User: How can a binder cover a sheet rich in aromatic side chains while also satisfying the backbone hydrogen bonds at its edges? The target is a bacterial DUF1579 domain-containing protein.

Target: MYKILNGIGNIDNFLATFDGEPFEGMTVRLFNPKTKLWSIYWADSNTGILDKPVIGSFEHKVGHFFSKDIYEEKNVIQVFRWDARDEKNPVWSQAMSDDNGKTWEWNWYMYMTKTH

Starting minibinder: DDRWVIKIEFKGYAPNSEVVIFIDSDGGISISINNDFLKKLSGKDREELKKEIQKAIFQAISIFFLYLQ

In silico complex, binder last:
């Protein structure tokens, strides 16, 4: 990770394989001092397109990041939650809301374990 | 060096999968996805789910490394 923009941003470059096929990804993270929120952008070597950001912050060891999207031709809000209260076994989860955040359907979980 | 293993659960479906993330001593990041559950699917369903898993992992990694700051 490299700091940019006098420390209000940072950038990473990732080397990955998916089913044995290599590709490269890049993440840019920008801090907005007025809102106190991070905007996280992504691009990869398959598309060369900078995706629209997810926006959010961490409070203690739990992060919530939001984006607006279209799912099955409906406008939805997505939330991505990073729960690191157990730092050896953090949980990433995702939910959608089709009622502007009144109710959420949590349907995707990734359970991480540090093995080294 | 750090090594992380990820288990994925999607809409109650918990496939036998392994995603491995390595962080080397210089802060370099390598990701390897070996997902046996994709081998059980074919055609459009496999490609669609692969894209969803790939996107979710990238967003998780992007947020995870912000947390490590």
């Amino acid at each position: 990770m490299y700091k940019i923009l006098n420390g209000i941003g940072n950038i990473d470059n990732f080397l990955a394989t998916f089913d044995g096929e290599p590709f490269e990804g890049m993440t840019v993270r920008l801090f907005n001092p007025k809102t106190k929120l991070w905007s996280i952008y992504w691009a990869d070597s398959n598309t060369g397109i900078l995706d629209k950001p997810v926006i959010g912050s961490f409070e203690h060891k739990v992060g919530h990041f939001f984006s607006k999207d279209i799912y099955e031709e409906k406008n939805v809000i997505q939330v991505f939650r990073w729960d690191a209260r157990d730092e050896k076994n953090p949980v990433w989860s995702q939910a959608m809301s089709d009622d502007n955040g009144k109710t959420w359907e949590w349907n995707w979980y990734m359970y991480m374990t540090k093995t080294h | 060096d750090d090594r992380w293993v990820i288990k994925i659960e999607f809409k109650g479906y918990a496939p036998n999968s392994e995603v491995v993330i390595f962080i080397d001593s210089d802060g370099g990041i390598s990701i390897s996805i070996n997902n046996d559950f994709l081998k059980k699917l074919s055609g459009k369903d496999r490609e669609e789910l692969k894209k969803e898993i790939q996107k979710a992992i990238f967003q998780a990694i992007s947020i995870f490394f912000l947390y490590l700051q």

Expert: In the starting model, the binder's first and third strands pair with target strands, while its second helix lies against the largely hydrophobic face. The structures and binding effects discussed here may be plausible, but they are computed, not measured.

User: What does Q54R+L66M do in that helix?

Expert: Predicted affinity is essentially unchanged, so the start remains the working design. R54 keeps glutamine's contact with target F23 but loses F18. M66 fills the same site as leucine, against target R29, W38, I40, F58 and F65.

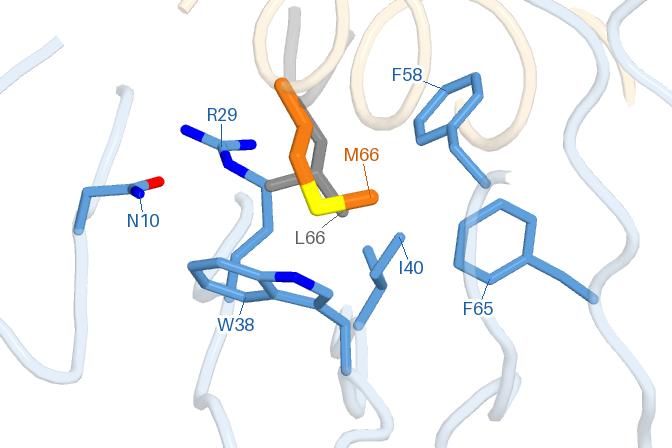
L66M, with the old side chain gray, the new one orange, and target residues including W38, I40 and F65 blue. In every panel, a dashed line is a polar contact in that particular model; only those that persist from model to model count as bonds in the text.

User: And I31V in the third strand?

Expert: It is predicted to be neutral and is set aside. Both residues bond to target T17 through the backbone, which does not require isoleucine's extra carbon.

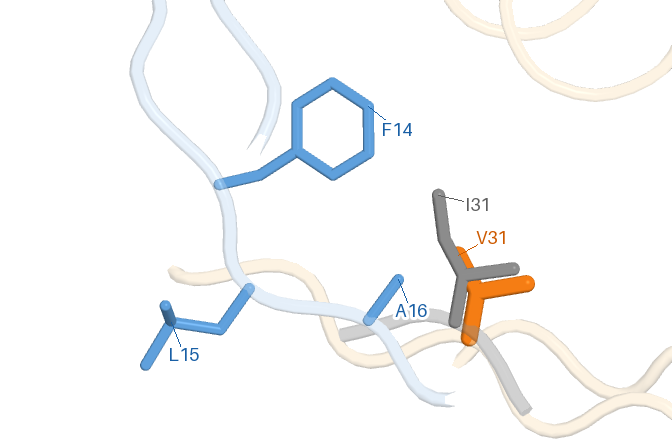
I31V beside target F14, L15 and A16.

User: What about I33V, further along?

Expert: Predicted affinity holds steady, and I33 stays. The shorter valine gives up packing against target F18 and only grazes D19, apparently at little cost.

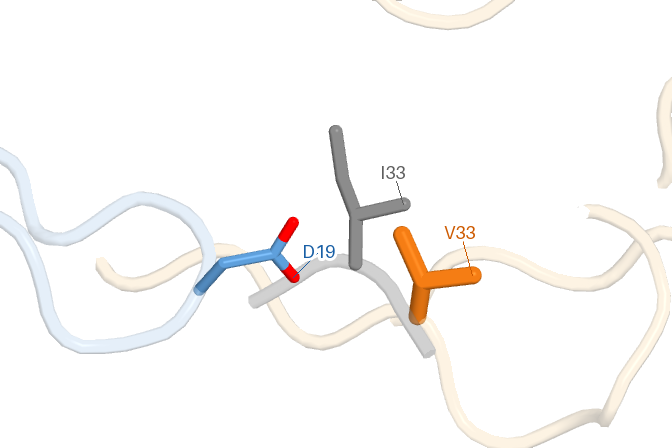
I33V near target D19, with the old binder overlaid on the new pose.

User: Does K50R in the helix matter?

Expert: The mutant is predicted to be neutral, so lysine remains. Its salt bridge to target D19 disappears with arginine, which merely brushes F18 and E21, suggesting that this bridge is dispensable here.

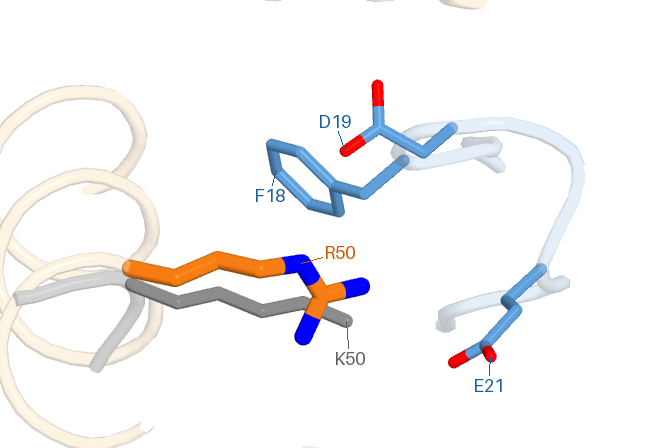
K50R with target F18, D19 and E21.

User: How does Q59H fare?

Expert: Predicted affinity stays level, and Q59 is retained. Histidine adds target W92 to this helix position's contact with F80, but binder A56 loses target M110, possibly offsetting the gain.

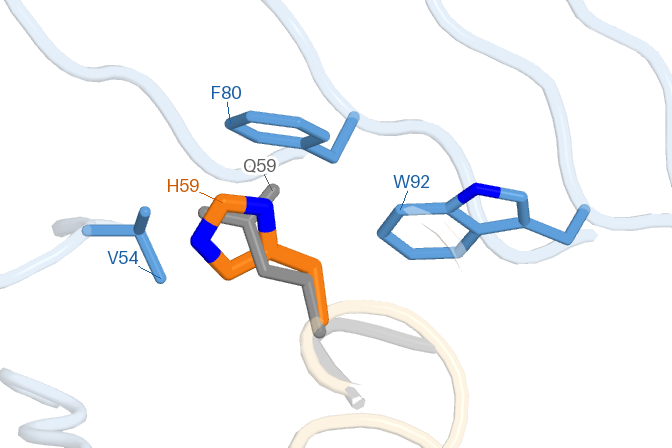
Q59H among target V54, F80 and W92.

User: What happens with F10K+S30D?

Expert: Predicted affinity rises, making this the working design. On the first strand, lysine rests against target W108 as phenylalanine did. On the third, D30 hydrogen-bonds to target T17, where serine had no stable partner. Either substitution could be responsible.

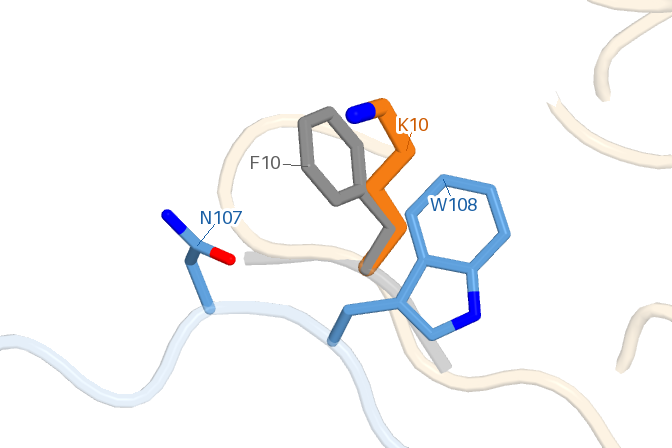
F10K beside target N107 and W108.

User: And F58M, midway along the binder's helix?

Expert: It is predicted to be deleterious and is dropped. Methionine keeps target F14, F23 and W42, trading G25 and M26 for F18. A rigid ring probably fits this aromatic cluster better than a flexible chain.

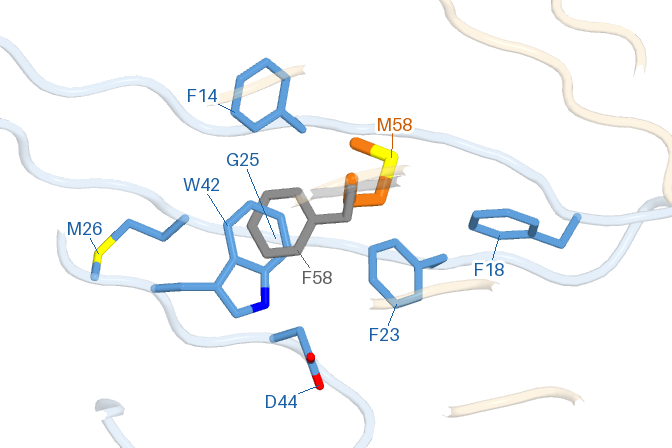
F58M amid target F14, F18, F23 and W42.

User: What does W4Y+I63L do?

Expert: The pair is predicted to be beneficial and joins the working design. On the first strand, Y4 keeps target M112 and K114 but releases P90 and T113. In the helix, L63 keeps target F65 and exchanges I40, W42, F58 and W92 for W82. Fit may matter more than breadth of contact, though neither substitution is isolated.

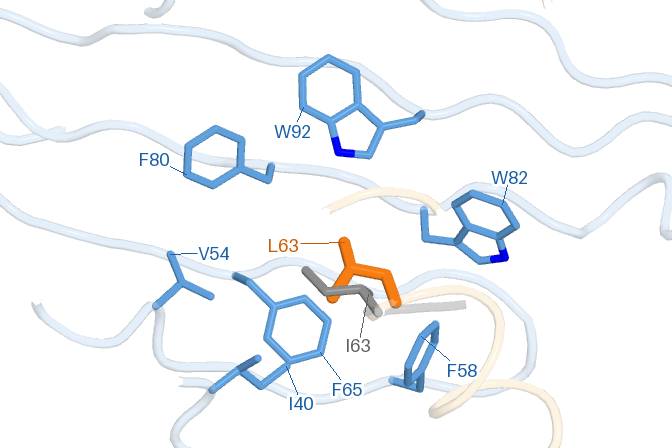
I63L with target I40, F65, W82 and W92.

User: What does I31V do in this background?

Expert: Now predicted affinity rises, and valine is carried forward. Like isoleucine, it pairs with the backbone of target T17 and D19 and touches F18, so its own contacts offer no explanation. Binder K50 gains packing against target F18 and D19, hinting at a subtle repositioning. A substitution's effect can depend on its background.

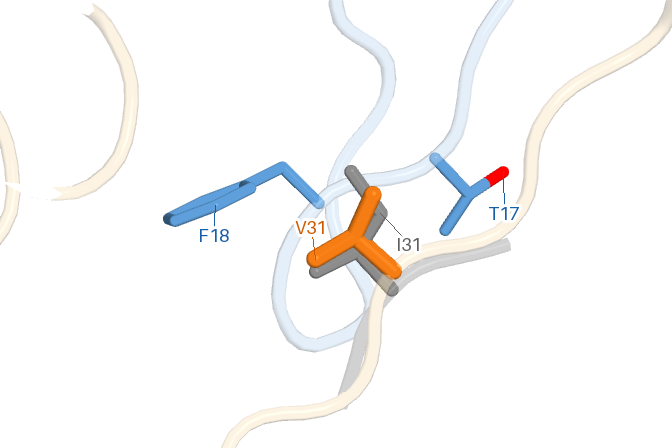
I31V beside target T17 and F18.

User: How about V5N+Q59N?

Expert: Predicted affinity falls, so neither is kept. N5 preserves valine's contacts with target T113 and T115, while N59 keeps target F80 and W92 and adds W42. These contacts do not explain the decline, though asparagine's weaker preference for strands and helices might.

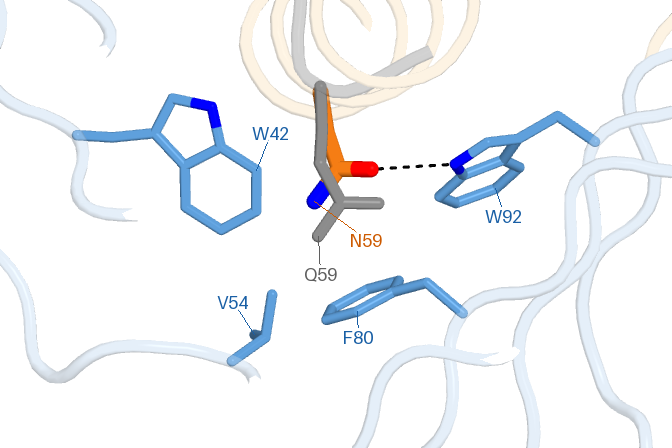
Q59N among target W42, F80 and W92.

User: And G27H in the third strand?

Expert: This mutant is predicted to be deleterious, and glycine stays. Neither residue has a lasting target contact, so the effect is probably indirect. Histidine may constrain the backbone, and binder K50 loses target F18 and D19.

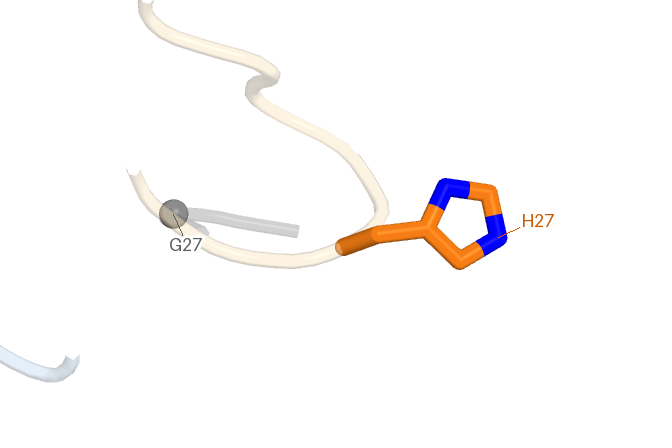
G27H, with the old binder overlaid on the new pose and no target residue near enough to draw.

User: What about R3K+G27H?

Expert: Predicted affinity falls below that of the working design, which stands. K3 loses arginine's side-chain hydrogen bond to target T115 and its contacts with H116, while H27 still lacks a partner. Since G27H is unfavorable alone, R3K's share is unclear.

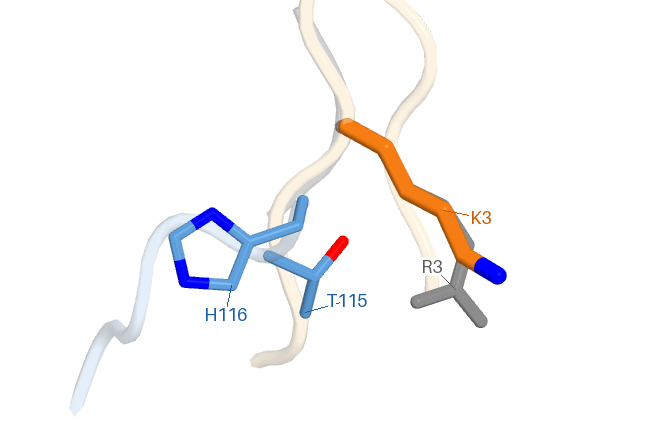
R3K beside target T115 and H116.

User: What comes of Q54K+S62N in the helix?

Expert: The combination is predicted to be deleterious and is discarded. K54 gains a salt bridge to target E21 but loses F23 packing and a hydrogen bond to N46. N62 bonds to target T27 and R29 as serine does, and also presses against T27 and W42, perhaps crowding the site.

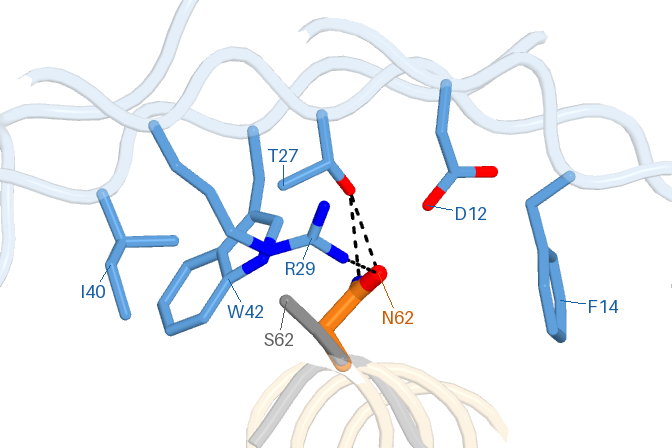
S62N with target T27, R29 and W42.

User: And K10S+L63M?

Expert: Predicted affinity falls, so K10 and L63 remain. Serine still touches target W108, but neighboring binder K11 loses its salt bridge to target E105. Methionine adds target F80, R81 and W92 to leucine's contacts, yet that wider reach brings the pair no net benefit.

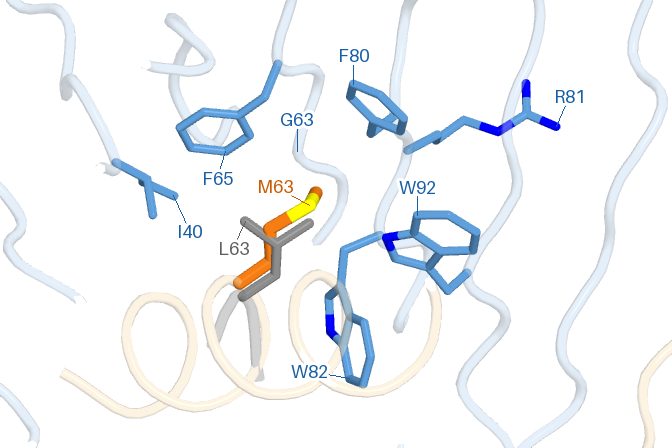
L63M among target F65, F80, W82 and W92.

User: Does F64M change anything?

Expert: It is predicted to be neutral and is not adopted. Both side chains lean from the helix onto target W82, suggesting that a nonpolar chain can stand in for the ring here.

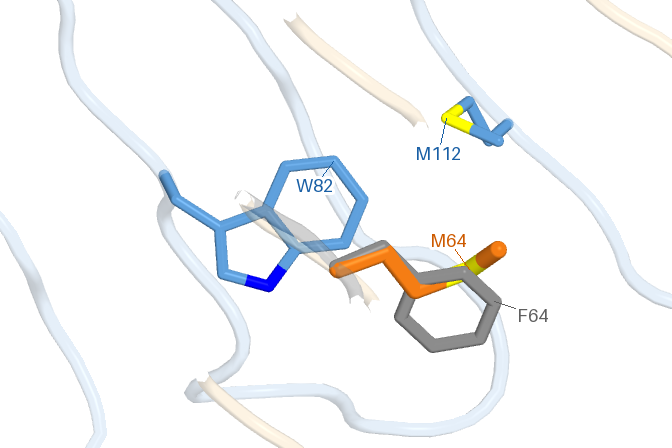
F64M near target W82 and M112.

User: What about D2L+R3K on the first strand?

Expert: Predicted affinity falls, leaving the working design as it is. Leucine cannot form aspartate's salt bridge to target K114, and K3 lacks arginine's side-chain bond to target T115 and backbone pairing with H116. Either loss could contribute.

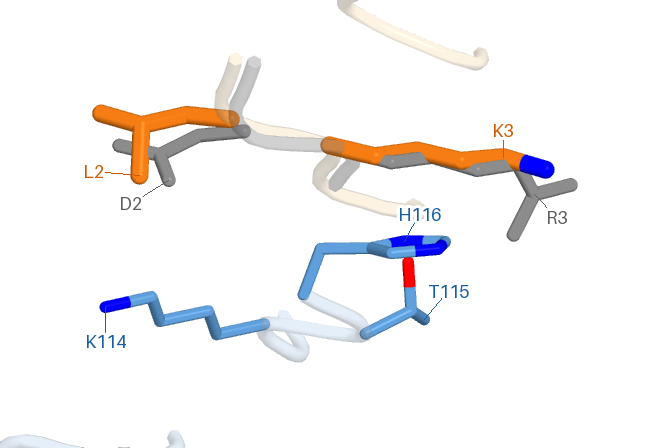
D2L+R3K beside target K114, T115 and H116.

User: How does K7I+S62N fare?

Expert: It is predicted to be deleterious and is left out. I7 preserves lysine's backbone pairing with target Y111, and N62 keeps the bonds to target T27 and R29 while adding packing against T27. The contacts reveal no clear cause, although both mutants containing S62N lose ground.

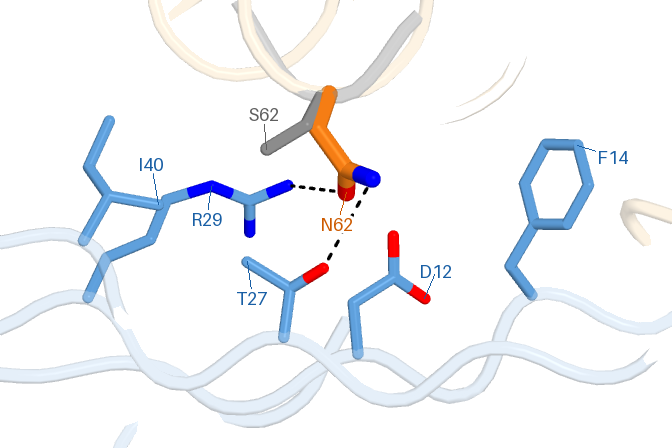
S62N with target F14, T27 and R29.

User: Which design is best overall, and what does this target want?

Expert: The best carries W4Y+F10K+S30D+I31V+I63L, and its predicted binding is far better than the start's.

Final design: DDRYVIKIEKKGYAPNSEVVIFIDSDGGIDVSINNDFLKKLSGKDREELKKEIQKAIFQAISLFFLYLQ

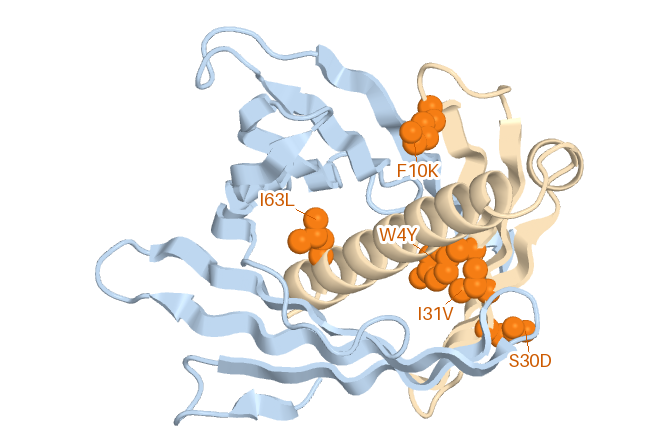
The final complex, with the target pale blue, the binder pale orange and the substituted side chains as orange spheres.

The predictions favor strands paired along both edges of the site, with a mostly hydrophobic helix between them. Binder residues 3 to 11 follow the target backbone from H116 to N107, while binder I29 and V31 pair with target L15, T17 and D19. Along these binder strands, the favored choices are Y4 together with helix residue L63, K10 together with D30, and, in that background, valine at 31.

On the helix, the predictions favor an aromatic ring at binder 58, facing target F14, F23 and W42, and nonpolar side chains at binder 63, 64 and 66, with methionine tolerated at 64 and apparently at 66. Polar partners also seem worth preserving: binder D2 with target K114, binder R3 with target T115, and the small binder S62 with target T27 and R29, though that evidence comes from paired substitutions.

The predictions argue against methionine at binder 58, histidine in place of binder G27, and choosing a side chain simply because it touches more of the target.